# Fitting a nanobody to a DUF4440 domain

This site on a DUF4440 domain-containing protein from Actinomycetes poses a mixed chemical problem. Leucines and aromatic rings lie alongside histidine, arginines and exposed loop backbone, so a binder has to cover oily surface without stranding the polar groups nearby. All structures and binding effects described here come from computation, and none has been measured in a laboratory.

Target sequence: MADSDELLALEHDGWQALCRGTGAAHYGRLMTDDGLMVLAHGLVLDRAAVVASLDQAPPWDTYQIHDERLVEGVPGATALVYTARATRAGERPFVALMSSLYVRRDGELRLALYQQTPIPGDTDQGAGTHTRRCSFLPAR

Starting nanobody: EVQLVESGGGLVQPGRSLTLSCAASGFTHNPDFMGWYRQAPGKQRELVAAITPFVTYYADSVKGRFTISRDNAKNSIYLQMNSLRPEDTALYYCAAYQNSSIRYYWGQGTQVTVSS

A model of the two together, with the target as the first chain:
Amino acid sequence: MADSDELLALEHDGWQALCRGTGAAHYGRLMTDDGLMVLAHGLVLDRAAVVASLDQAPPWDTYQIHDERLVEGVPGATALVYTARATRAGERPFVALMSSLYVRRDGELRLALYQQTPIPGDTDQGAGTHTRRCSFLPAR
Amino acid sequence: EVQLVESGGGLVQPGRSLTLSCAASGFTHNPDFMGWYRQAPGKQRELVAAITPFVTYYADSVKGRFTISRDNAKNSIYLQMNSLRPEDTALYYCAAYQNSSIRYYWGQGTQVTVSS
Repeated sequence: MADSDELLALEHDGWQALCRGTGAAHYGRLMTDDGLMVLAHGLVLDRAAVVASLDQAPPWDTYQIHDERLVEGVPGATALVYTARATRAGERPFVALMSSLYVRRDGELRLALYQQTPIPGDTDQGAGTHTRRCSFLPAR
Repeated sequence: EVQLVESGGGLVQPGRSLTLSCAASGFTHNPDFMGWYRQAPGKQRELVAAITPFVTYYADSVKGRFTISRDNAKNSIYLQMNSLRPEDTALYYCAAYQNSSIRYYWGQGTQVTVSS
């Protein structure tokens, strides 16, 4: 049974891969064969489509994860829900509620569902939040 | 005032190419999403290609034939449409979204007709 710290570490690994421009390789390994990403603006991508689409996206400069919650499903399936905020030079922040559903396959946690829900009223109001640079070690 | 203005549509023979352009004006910052939709008569509007903060997307029916691109200096996006087929006949719309306003913006559309 996965715990909150283990899933949070996996989510940080994913965001770091997106920062490094290695997200396609990362999620290609992490997703289950039948896994889906349900992305903002009505996009539903299977694993092959995720790999193809992420190869063409520019890296993030910074990201934050906060307000994480564990949702325990049936045995063998656990989700982490959190708020993500990510920035790139010249762009408004990307802010979304994230849901990542993990299942254990052959002893390994694999990503079965990854969902973005953009947060309405997104503004550049970072005054009450802690912004972190993308790095090999996430800020604590 | 926010405006999206499409151009480049027309009548072409199968196998030929067209480039659609969408000029965006009136935005206070670059949109978070920009994309091309199309609607054939009697059909639902479908997303053809998009540039999002997270991914660049193409519908399966156009992969390998269509290419979306963006020119930030001109605040424009383009759709290069190669190897056009009669099934690509549709009214093509430019769309943009800004998280700050929680709003989609739409152009008036440009007609693409692929016929012998």

Numbering is sequential along each chain and follows no antibody scheme. Residues belong to the nanobody unless marked as the target's. Each variant is compared with the baseline, the best design so far.

## CDR1 and the edge of CDR2

F33K/T56N changes F33 in CDR1, which rests against target H41, and T56 in CDR2, which grazes target S53 and Q56. The variant is predicted to bind more weakly, and it has no reliable modelled placement. Trading a ring for a positive charge beside the histidine may be costly, but the two substitutions cannot be judged separately.

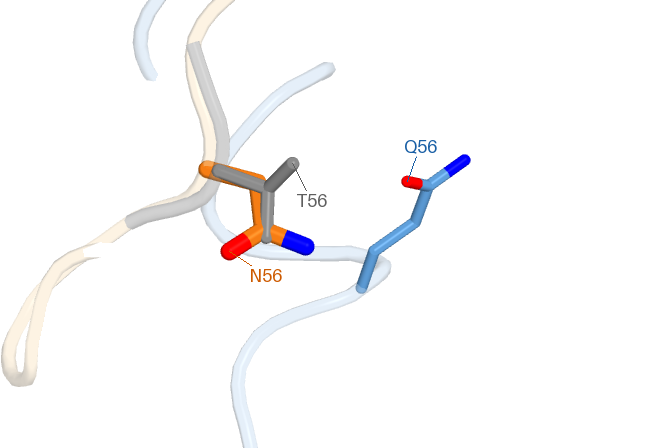
T56N near target Q56, with the old side chain in gray, the new one in orange and the target in blue. The close-ups each come from a single predicted structure, whose polar contacts are dashed; some don't hold up in repeat predictions, and the text doesn't count them.

N30L alters a CDR1 asparagine with no steady target contact. It is predicted to be harmless but brings no gain, so N30 stays. The leucine only brushes target R92, probably burying too little surface to matter.

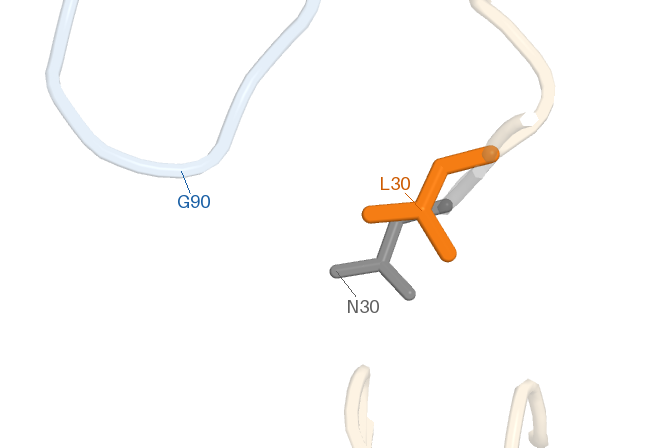
N30L shown with target G90.

## CDR3 and the target's proline-containing loop

N99Q lengthens a CDR3 side chain that just reaches target H41, P118 and G121. This variant is predicted to bind more tightly and becomes the baseline. Q99 hydrogen-bonds to the backbone of target I119 and lies against target I119 and P120. The extra methylene likely brings the same amide chemistry within reach of a partner.

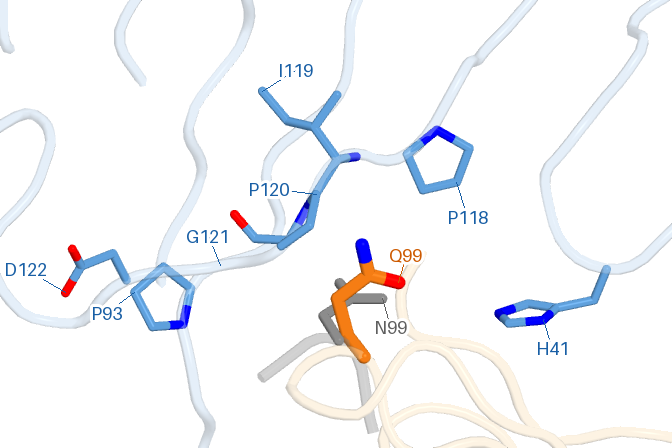
N99Q with target H41 and the stretch from P118 to D122.

## Around the target's arginines and H41

P53D/Y104N replaces two contacting residues. P53 in CDR2 sits against target W60 and F94, its backbone hydrogen-bonded to target R88, while Y104 in CDR3 touches and hydrogen-bonds to target H41. The pair is predicted to be very harmful, and no dependable complex emerges. A charge among aromatic rings and a shortened reach to the histidine are both plausible causes.

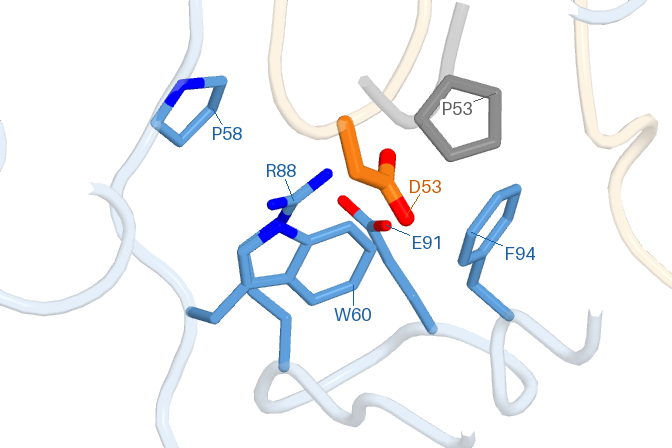
P53D laid onto the baseline's pose, with target W60, R88 and F94.

D32E extends a CDR1 aspartate in marginal contact with target R92. Predicted binding is essentially unchanged, and the baseline keeps D32. Glutamate touches the arginine just as lightly, suggesting that added length does not secure a salt bridge here.

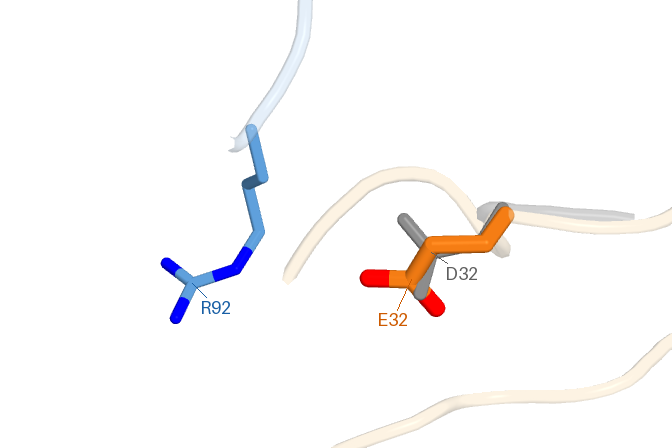
D32E beside target R92.

H29R/Y57V changes H29 in CDR1, which leans on and hydrogen-bonds to target R92, and Y57 in CDR2, which covers target L43 and L45. The variant is predicted to bind much more weakly, with its position on the target uncertain. Arginine may repel target R92, valine may be too short to cover the leucines, or both may apply.

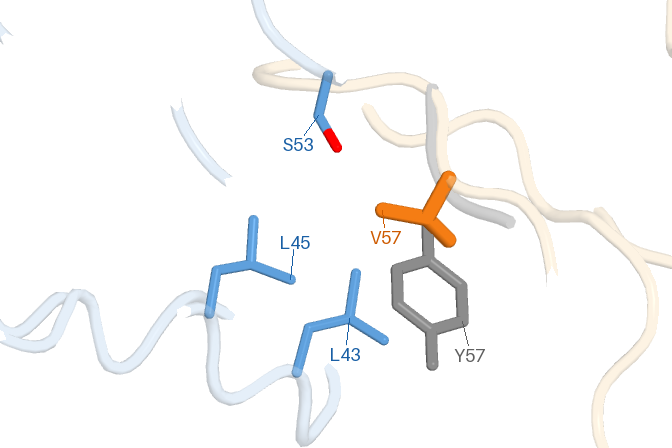
Y57V with target L43, L45 and S53.

T52W/T56H puts rings in place of two CDR2 threonines. T52 contacts target H41. In this baseline, T56 rests on target Q56 and forms hydrogen bonds with the backbone of target S53 and Q56. The combination is predicted to be harmful. Its new contacts cannot be assigned reliably, so crowding by tryptophan and disruption of the hydrogen bonds are only possibilities.

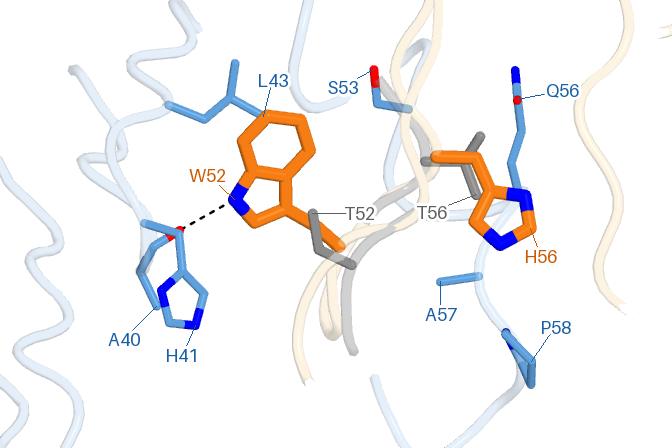
T52W/T56H with target H41, L43, S53 and Q56.

F33H exchanges the phenyl ring against target H41 for an imidazole. This substitution alone is predicted to be very harmful, and the model finds no convincing binding arrangement. A ring as such is apparently not enough: position 33 seems to need a larger, less polar face, which also fits the result for F33K/T56N.

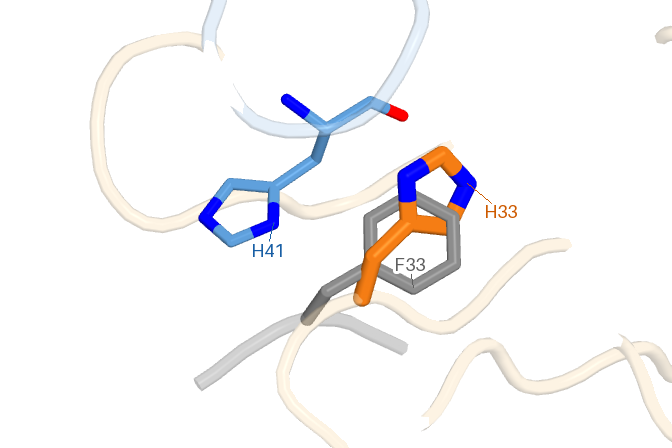
F33H next to target H41.

## The leucine patch and its neighbours

V55H/Q99Y changes V55 in CDR2, nestled among target L39, S53 and L54, and Q99, which holds the backbone of target I119 and touches target P120. The variant is predicted to bind far more weakly and cannot be placed with confidence. Histidine may fit poorly among the leucines, and tyrosine may forfeit the amide's hydrogen bond. The baseline still carries only N99Q.

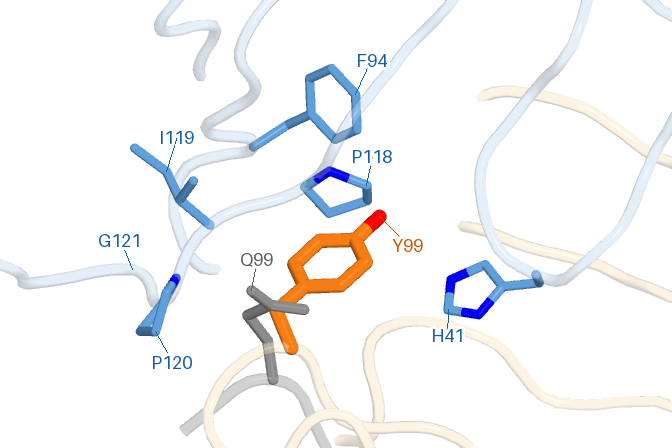
Q99Y superimposed on the baseline's pose, with target P118, I119 and P120.

T52D puts a carboxylate where threonine meets target H41. It is predicted to be helpful and is carried forward. D52 lies against target L43, and the surrounding contacts shift. F33 gains target L43, P53 gains target H41, and F54 trades target L39 for target W60, while Y57 loses target L43 and Q99 loses target P120. The benefit may come from this reseating, since no single contact explains it.

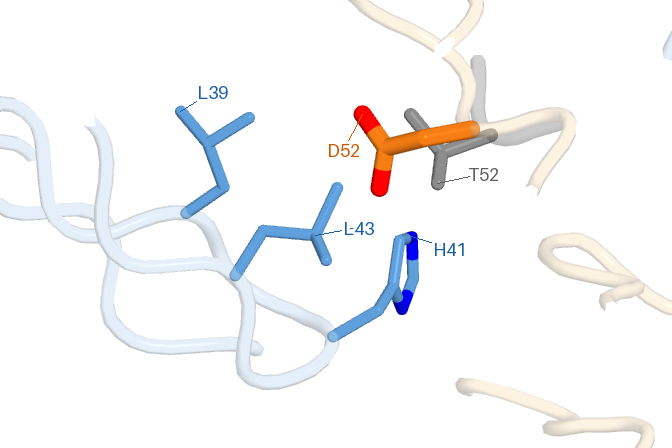
T52D with target L39, H41 and L43.

Y97L replaces a CDR3 tyrosine that presses on target H41. The result is predicted to bind more tightly, so L97 joins the baseline. Leucine keeps the histidine contact, and D52 now hydrogen-bonds to target H41, although I102 loses touch with target P120. The smaller side chain may let the histidine settle closer to the aspartate.

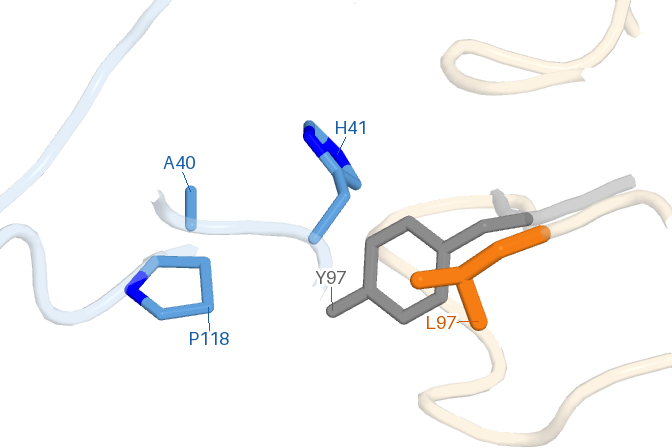
Y97L with target A40, H41 and P118.

## The CDR2 tip and the target's helices

F54N substitutes a small amide for a ring surrounded by target W15, L18, W60, F94 and Q116. It is predicted to be very harmful, leaving no trustworthy model of the complex. The likely reason is that asparagine cannot fill this mostly hydrophobic pocket and would shed water with little in return.

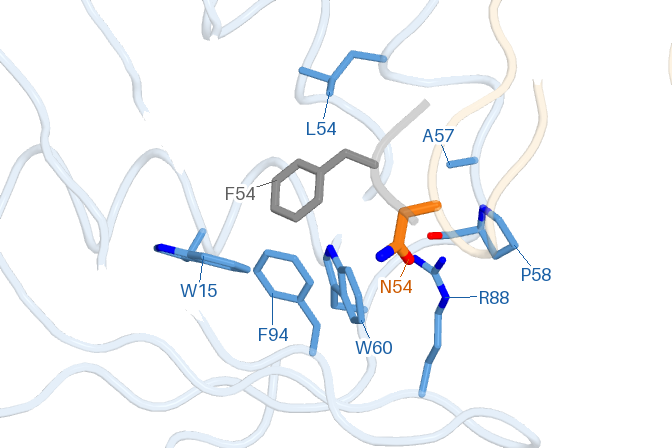
F54N laid onto the baseline's pose, with target W15, W60 and F94.

F33Y/T56I adds a hydroxyl to the ring against target H41 and L43, and replaces the threonine that touches target Q56 and hydrogen-bonds to its backbone. Together the substitutions are predicted to be helpful, and both are kept. Y33 retains the ring's partners, while I56 stays on target Q56 without the hydrogen bond. Extra nonpolar contact may outweigh that loss, but neither substitution can be credited alone.

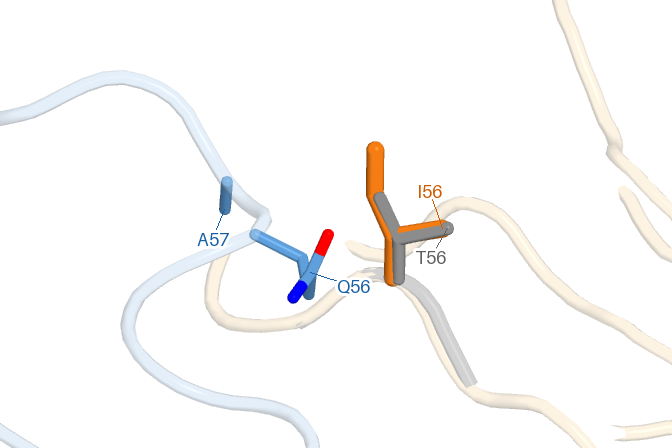
T56I beside target Q56 and A57.

V55Y/I56W enlarges V55, now against target L39, L45, S53 and L54, and I56, against target Q56. This variant is predicted to bind much more weakly. Y55 contacts target L43, L45, A49, S53 and L54 and hydrogen-bonds to the backbone of target A49, while W56 spans target Q56 and A57. However, F54 swaps target L54 for target L39, and Y57 swaps target L45 for target L43. The added bulk may displace the loop, so more contacts need not mean a better fit.

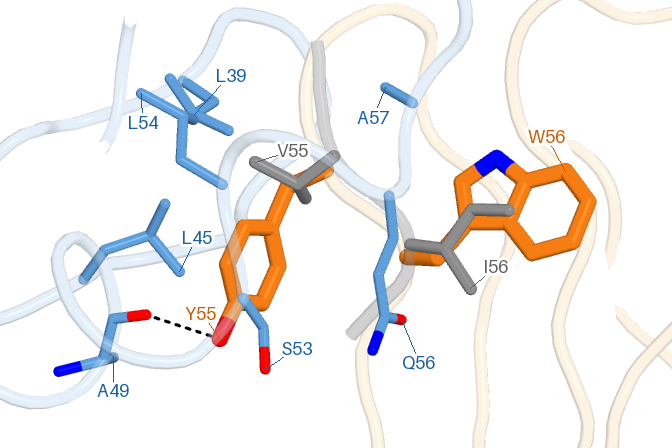
V55Y/I56W with target L39, L45, A49, L54 and Q56.

V55Y alone replaces the same valine among the target's leucines and leaves I56 in place. It is predicted to be very harmful, with no well-defined bound position. Tyrosine therefore does damage without W56, probably because the space suits a compact nonpolar side chain, a reading consistent with V55H/Q99Y.

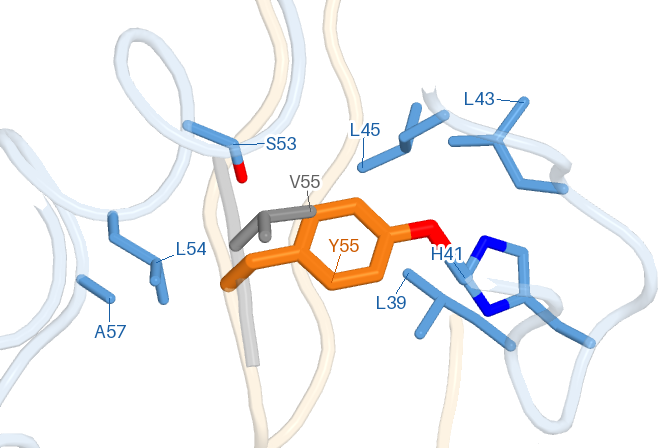
V55Y with target L39, L45, S53 and L54.

## The interface as a whole

The best design carries F33Y/T52D/T56I/Y97L/N99Q. It is predicted to bind far more tightly than the starting nanobody, and its interface is modelled with confidence.

Final nanobody: EVQLVESGGGLVQPGRSLTLSCAASGFTHNPDYMGWYRQAPGKQRELVAAIDPFVIYYADSVKGRFTISRDNAKNSIYLQMNSLRPEDTALYYCAALQQSSIRYYWGQGTQVTVSS

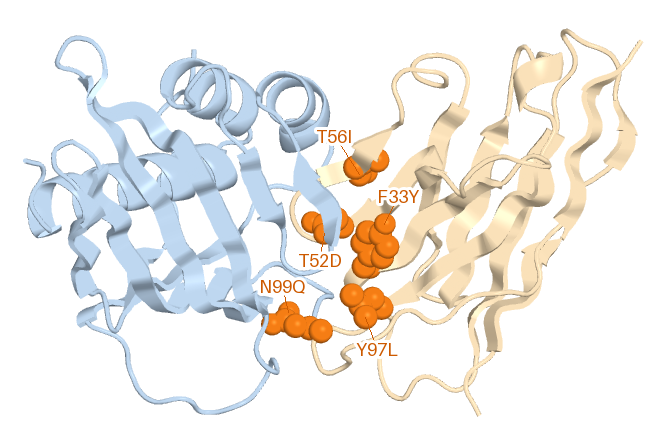
The final complex, with the target in pale blue, the nanobody in pale orange and side chains that differ from the start as orange spheres.

The predictions favor a hydrophobic CDR2 tip, with phenylalanine at 54 in the target's aromatic pocket and compact valine at 55 among its leucines. P53, I56 and Y57 flank them, although these positions, like H29 and Y104, are varied only in pairs. Around target H41 and L43, the favored residues are phenylalanine or tyrosine at 33, aspartate at 52 and leucine at 97. At 99, glutamine supplies an amide long enough to reach the backbone of target I119.

The predictions argue against smaller polar residues at 33 or 54 and against bulky rings at 55. They show little to gain from the substitutions tried at 30 and 32, which only skim the target.